Researcher: The target is a transposase from Mycobacteriaceae, possibly just one domain of it. The site is mostly strands and loops, and the binder is an antibody Fv.

Target sequence: MTTTDERHEISQLAESGGWLHRDVDRVDVYQRGANRIRVVWQGADTISGATLYQDDIMTTYTRELATLNGWLKR

Starting design: VH: EVQLVQSGAEVKKPGSSVKVSCKASGGSLKYQIVSWVRQAPGQGLEWMGGILPVLDFINYAQKFQGRVTITADESTSTAYMELSSLRSEDTAVYYCAREPDADTLSAIWGQGTLVTVSS VL: NFMLTQPHSVSESPGKTVTISCTRSSGSIGNHHVYWYQQRPGSAPTTVIYRGNKRPSGVPDRFSGSIDSSSNSASLTISGLKTEDEADYYCQSTKSNTDQEVFGGGTKLTVL

Structure prediction before any mutation:
Amino acid sequence: MTTTDERHEISQLAESGGWLHRDVDRVDVYQRGANRIRVVWQGADTISGATLYQDDIMTTYTRELATLNGWLKR
Amino acid sequence: EVQLVQSGAEVKKPGSSVKVSCKASGGSLKYQIVSWVRQAPGQGLEWMGGILPVLDFINYAQKFQGRVTITADESTSTAYMELSSLRSEDTAVYYCAREPDADTLSAIWGQGTLVTVSS
Amino acid sequence: NFMLTQPHSVSESPGKTVTISCTRSSGSIGNHHVYWYQQRPGSAPTTVIYRGNKRPSGVPDRFSGSIDSSSNSASLTISGLKTEDEADYYCQSTKSNTDQEVFGGGTKLTVL
């Protein structure tokens, strides 16, 4: 999956991991239990950044797609 | 074409604060990280912090934690960096920069703002 | 904490190829994006490489970036060297645990 739509690929990974998904404009929000991830996209396939929340407290962020993949697979 | 236009040079006294603006013309700062970087005379680049406006996420370099405040006004496409308790060693050119946009592949730096701190 | 170490200066003749290294002191350099910036005297920096090996619009393809996991370093390679390439070059990477950005100390490229 090296195509032009990394945003779609992330949503598929999240769905397979049981994450609930909603989006507002260029921001995706994924929720699973106490974990929330917000992802900001620029363009069709480029991540601007992502934040991880645990119990509504922001615990870390990243600008790297690989790190976001890791959060979703936990 | 998007440009980052910064506010003009400032001369400040020790102990005061300075607030530098960075306005995007022809584009938006809402969905992209805006970074602040400074360069003292004869020195290299030093990261101060960055903001991702739509997430209200702000990250400060550890060195500047407690003295720097970074904000953004999405309605005017302007980011701000305020540095307080100025000292002579804060004399530097301050830059804002925007991350490359995947659609345009443009990486953009502001022209720089000289801040001189002298007694 | 980590450092990015660059040679203080490098020099090479026009038309030749130069490589500027950027070695990460701890943590894997391959796990994070590396950026390269060019700064001519008296000017703002410009980005010549982002995300390890990508060029922004307007940057010639003779500029390339690479990662060498065995030496834990990134490299900027400039082929077909031109006198206009004489500048300071900085690498940048992210600290994984805190997402702090770190610049290398800079490399002065002289084109003789």

Modeller: All structures and outcomes here are computed, and none is confirmed by experiment. Numbering runs sequentially along each chain; H: and L: mark the antibody's heavy and light chains, and target residues have no prefix.

Researcher: Does H:Tyr31Ser, in CDR-H1, improve recognition of the target?

Modeller: No, predicted recognition worsens. The tyrosine lies against Arg26 and Val40 and makes a backbone hydrogen bond to Ser48. The mutant has no reliable placement, probably because serine is too small to cover that surface.

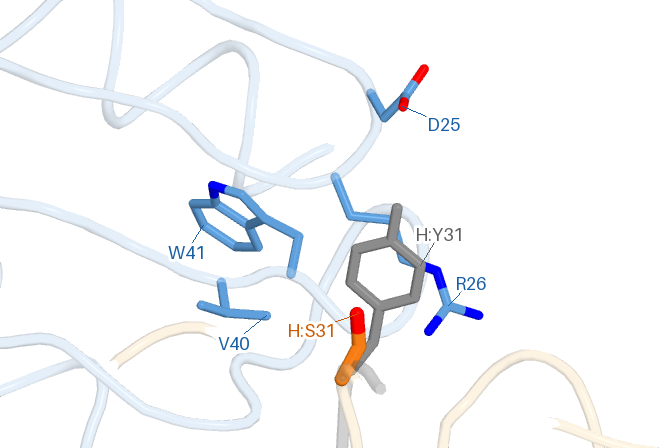
H:Tyr31Ser near Arg26 and Val40, with the old side chain gray, the new one orange and target residues blue. Only one of the repeated predictions is pictured each time, with dashes for its possible hydrogen bonds; the description keeps to bonds found in a majority of the models.

Researcher: Does H:Leu55Asp undermine what the working design, our best so far, does well?

Modeller: Yes, it is predicted to undermine it. This CDR-H2 leucine rests on Arg38 and Val40, and with aspartate the binding arrangement becomes uncertain. Nonpolar contact seems to matter more than offering the arginine an opposite charge.

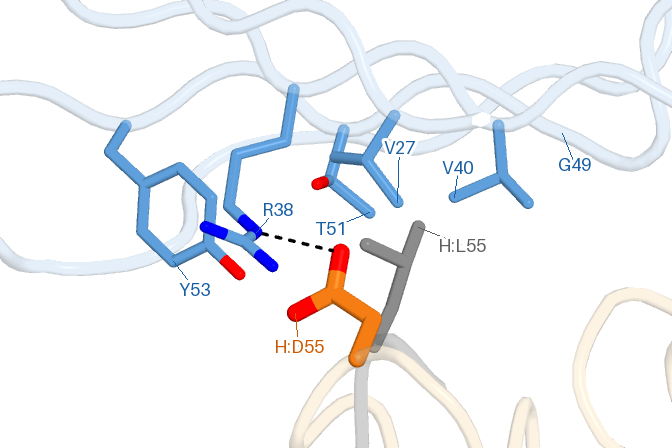
H:Leu55Asp with target Arg38, Val40 and Thr51.

Researcher: Does the H:Leu55Glu mutant lose affinity?

Modeller: Yes, predicted affinity is lost, and no convincing complex emerges. Glutamate reaches farther than aspartate, but presumably still puts a water-loving carboxylate where leucine covers Val40.

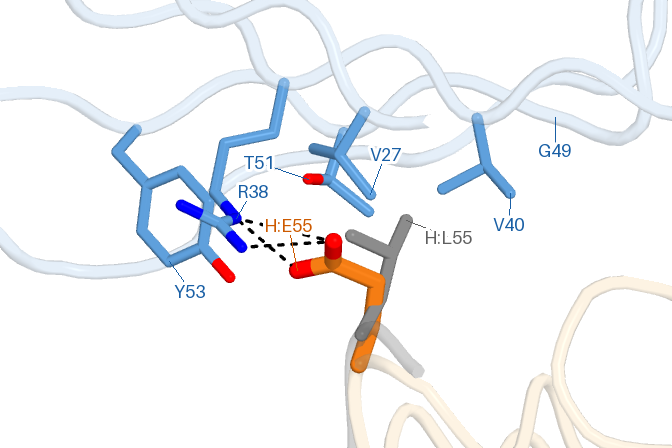
H:Leu55Glu with target Val27, Arg38 and Val40.

Researcher: Is H:Leu55Tyr an upgrade?

Modeller: No, a predicted downgrade, without a dependable fit. Tyrosine offers nonpolar surface, but its larger, flatter ring may suit the space by Arg38 and Val40 poorly. Leucine stays.

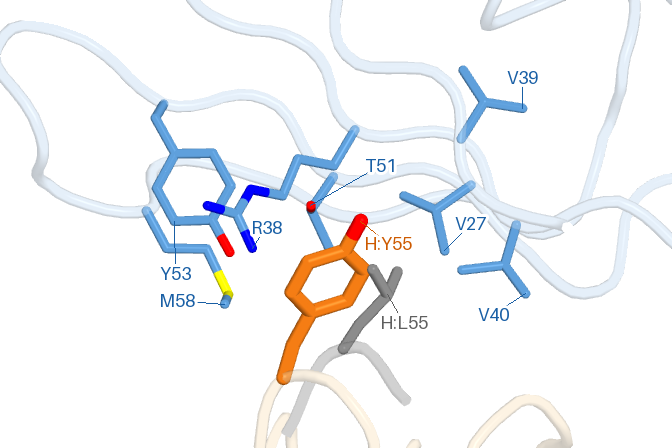
H:Leu55Tyr with target Arg38, Val40 and Tyr53.

Researcher: Is L:His32Phe, in CDR-L1, deleterious to binding?

Modeller: No, it is predicted to be neutral. Either ring only grazes Glu64, which may explain the tolerance. Elsewhere H:Gln32 settles against Gln42, but the working design keeps histidine.

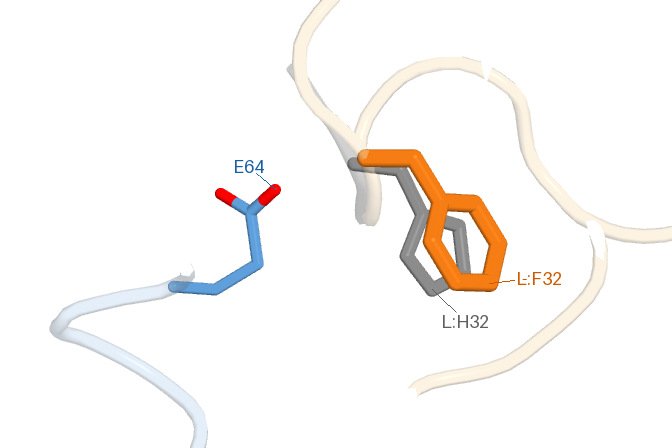
L:His32Phe beside target Glu64.

Researcher: Does L:Glu101Pro confer better recognition?

Modeller: No, modelled recognition worsens. This CDR-L3 glutamate forms a salt bridge with Arg63, and the mutant cannot be placed confidently. Proline removes the charge and restricts the backbone; either could be responsible.

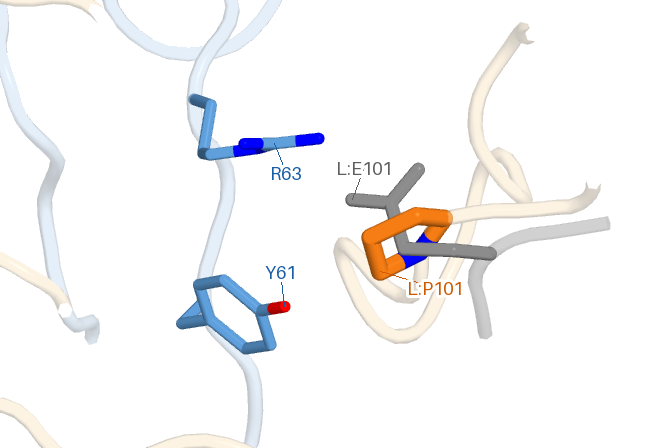
L:Glu101Pro laid onto the earlier design's pose, with target Tyr61 and Arg63.

Researcher: Does H:Pro100Asp, in CDR-H3, undermine the working design?

Modeller: Yes, in the prediction it does, leaving the pose unresolved. Proline only brushes Gln42, so contacts don't explain this. Its ring might help hold the loop's shape.

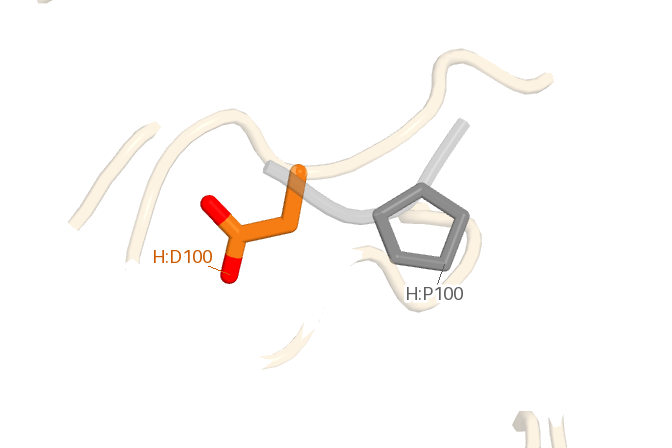
H:Pro100Asp laid onto the earlier design's pose, with no target residue close enough to draw.

Researcher: Does H:Ile33Glu cost affinity?

Modeller: Yes, expected affinity falls. The CDR-H1 isoleucine leans on Arg63, while glutamate gives no trustworthy complex. Arg63 already pairs with H:Glu99 and L:Glu101, so another acid may crowd like charges while sacrificing packing.

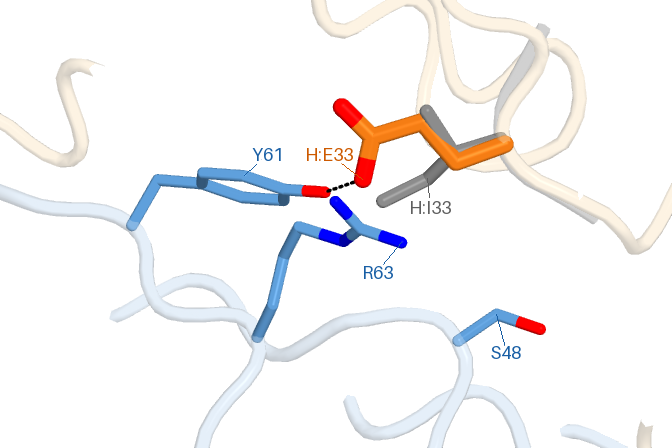
H:Ile33Glu with target Ser48, Tyr61 and Arg63.

Researcher: Are H:Leu52Phe, H:Leu55Gln and H:Ala102Lys together an upgrade?

Modeller: No, a computed downgrade. Originally H:Leu52 meets Ser48, H:Leu55 covers Arg38 and Val40, and H:Ala102 touches Gln42. The mutant's placement is uncertain. Added bulk, polarity or charge could each hurt, and no single replacement can be blamed.

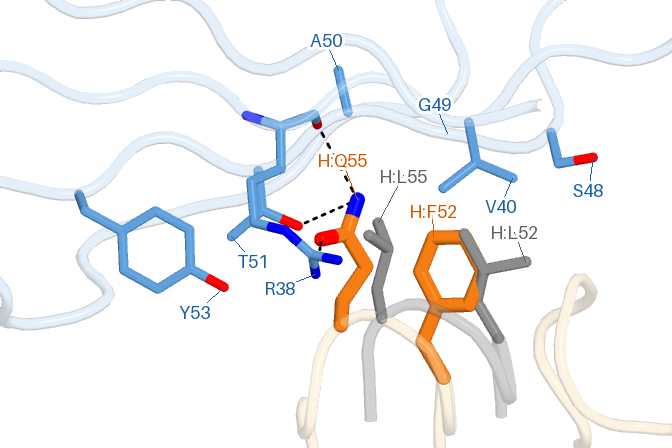
H:Leu55Gln and H:Leu52Phe with target Arg38, Val40 and Ser48.

Researcher: Is H:Val54Phe deleterious?

Modeller: Yes, it is predicted to harm binding. This CDR-H2 valine nestles against Val27 and Val40, whereas phenylalanine yields no credible pose, perhaps for lack of room. The starting design remains the working design.

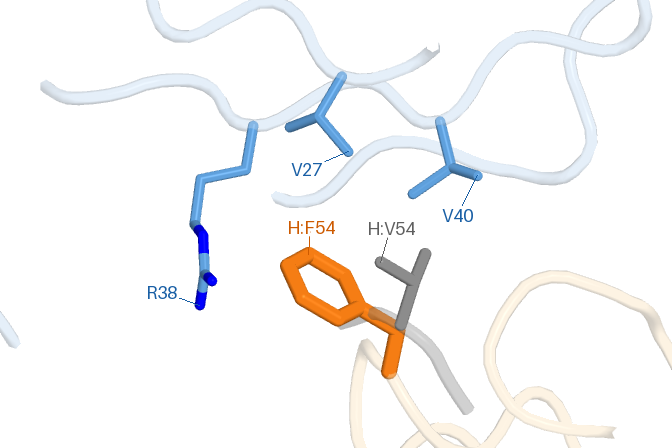
H:Val54Phe with target Val27, Arg38 and Val40.

Researcher: Do H:Gln32Tyr, H:Phe57Val and L:Lys95Glu together improve recognition?

Modeller: Yes, predicted recognition improves greatly, and all three enter the working design. H:Tyr32 packs against Gln42, which glutamine only skimmed. H:Val57 keeps the phenylalanine's contacts with Met58 and Tyr61 but gives up Thr51. Neither residue at L:95 contacts the target steadily.

Elsewhere H:Glu99 gains a hydrogen bond to Ser48, and L:Arg51 shifts its own from the Ile47 backbone to Thr46. The tyrosine's broad ring plausibly helps, but the credit belongs to the combination.

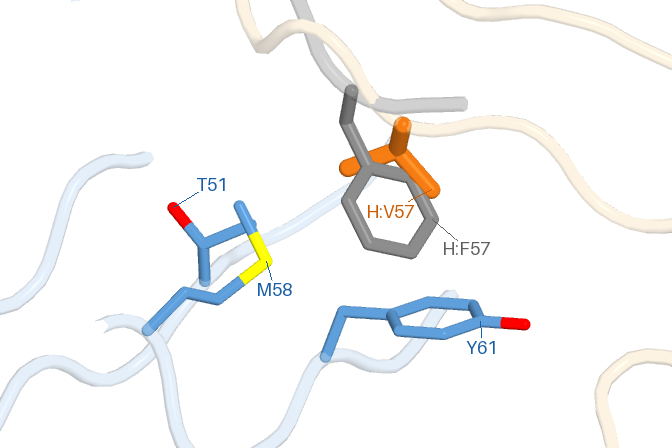
H:Phe57Val with target Thr51, Met58 and Tyr61.

Researcher: Does L:Thr94Trp undermine that working design?

Modeller: No, it is predicted to build on it substantially, and is carried forward. In CDR-L3, threonine scarcely reaches Arg63 and Glu64, while tryptophan lies against Arg63. An indole ring offers arginine a wide face, which likely explains the gain. L:His32 also picks up a hydrogen bond to Glu64, although L:Arg51 releases Thr46 and L:Asp99 loses its packing against Tyr61.

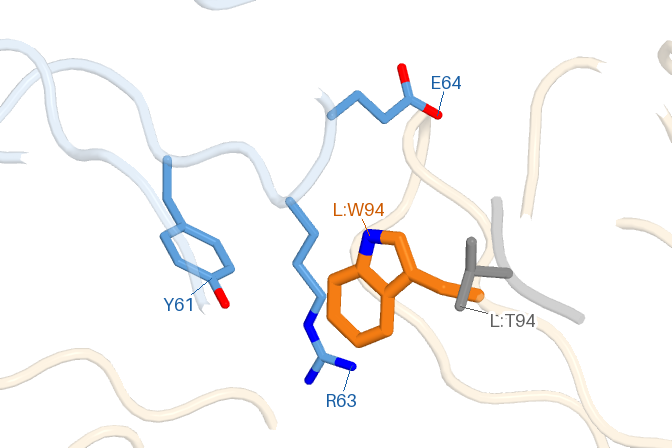
L:Thr94Trp with target Tyr61, Arg63 and Glu64.

Researcher: Does the H:Tyr32Ser mutant lose affinity?

Modeller: Yes, predicted affinity drops sharply. In the working design this tyrosine now hydrogen-bonds to Arg26 and packs against Arg26 and Gln42; serine merely grazes Ser48. H:Tyr31 also loses a backbone hydrogen bond to Gln42, H:Ile33 leaves Ser48 and H:Leu55 leaves Thr51.

A new salt bridge from H:Asp101 to Arg26 and the return of L:Arg51 to the Ile47 backbone do not compensate. The ring appears to support the surrounding interface, and it stays.

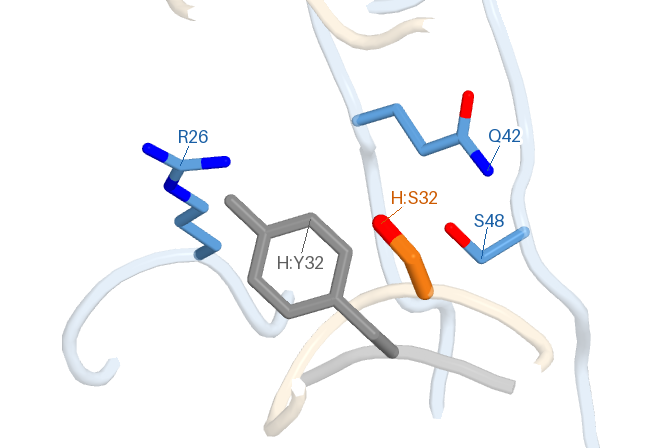
H:Tyr32Ser with target Arg26, Gln42 and Ser48.

Researcher: Is combining H:Val54Trp, L:His32Lys and L:Trp94Arg an upgrade?

Modeller: No, a large predicted downgrade, so none is kept. H:Trp54 retains Val40, reaches Gly49 and hydrogen-bonds to Ser48, but lacks valine's backbone hydrogen bond to Arg38. L:Lys32 gives up the bond to Glu64 and only brushes Glu6. L:Arg94 finds no steady partner, possibly repelled by Arg63, where tryptophan packed.

L:Arg51 bonds to Thr46 and L:Lys54 pairs with Asp45, but H:Ile33 and H:Leu52 lose Ser48, and H:Leu55 loses Arg38. The replacements' separate effects are unknown.

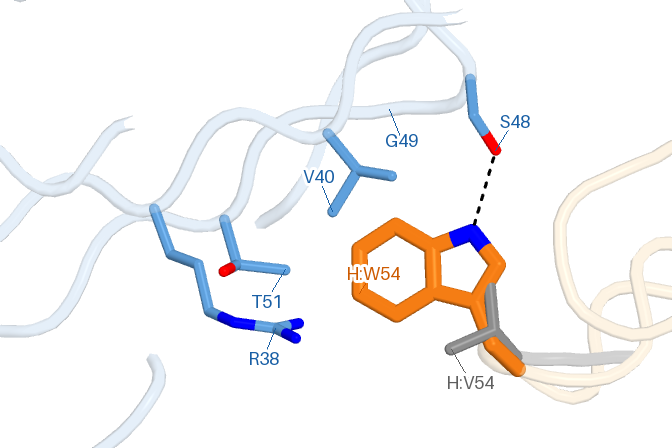
H:Val54Trp with target Arg38, Val40, Ser48 and Gly49, the old binder laid onto the new pose.

Researcher: Is L:Asp99Ile, in CDR-L3, deleterious to binding?

Modeller: No, it is predicted to be advantageous, and is kept. Aspartate hardly meets Tyr61, whereas isoleucine packs against it, probably a better nonpolar match for the ring. L:Trp94 now also contacts Glu64, and L:Ser96 gains backbone hydrogen bonds with Thr62 and Arg63. In exchange, H:Ile33 loses Ser48 and L:His32 loses its bond to Glu64.

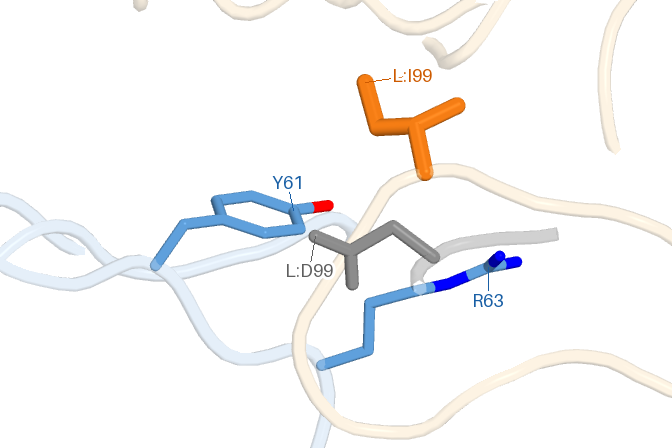
L:Asp99Ile with target Tyr61 and Arg63, the old binder laid onto the new pose.

Researcher: Which design ranks highest overall?

Modeller: The one carrying H:Gln32Tyr, H:Phe57Val, L:Thr94Trp, L:Lys95Glu and L:Asp99Ile. It is predicted to be far better than the start, with a confidently modelled interface.

Its sequence: VH: EVQLVQSGAEVKKPGSSVKVSCKASGGSLKYYIVSWVRQAPGQGLEWMGGILPVLDVINYAQKFQGRVTITADESTSTAYMELSSLRSEDTAVYYCAREPDADTLSAIWGQGTLVTVSS VL: NFMLTQPHSVSESPGKTVTISCTRSSGSIGNHHVYWYQQRPGSAPTTVIYRGNKRPSGVPDRFSGSIDSSSNSASLTISGLKTEDEADYYCQSWESNTIQEVFGGGTKLTVL

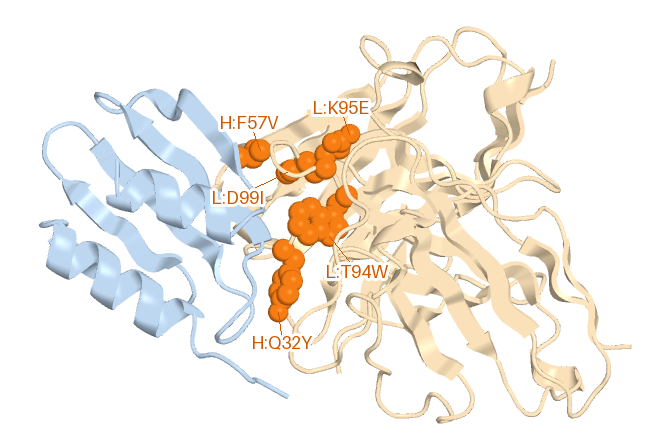
The whole final complex, target pale blue and binder pale orange, with side chains that differ from the start as orange spheres.

Researcher: What does this target want from a binder?

Modeller: The predictions favor tyrosines at H:31 and H:32, together covering Arg26, Val40 and Gln42. Over Val27, Arg38 and Val40 they favor modest aliphatic side chains, H:Val54 and H:Leu55. Around Arg63 they favor packing from H:Ile33 and L:Trp94, plus the charge of L:Glu101. Tyr61 takes nonpolar partners, L:Ile99 and H:Val57, though the valine's own contribution is unresolved.

They disfavor shrinking either tyrosine to serine, putting bulky aromatics at H:54 or H:55, and making the loop replacements H:Pro100Asp or L:Glu101Pro. They also disfavor acids at H:33 or H:55: despite the nearby target arginines, nonpolar packing is predicted to serve better there.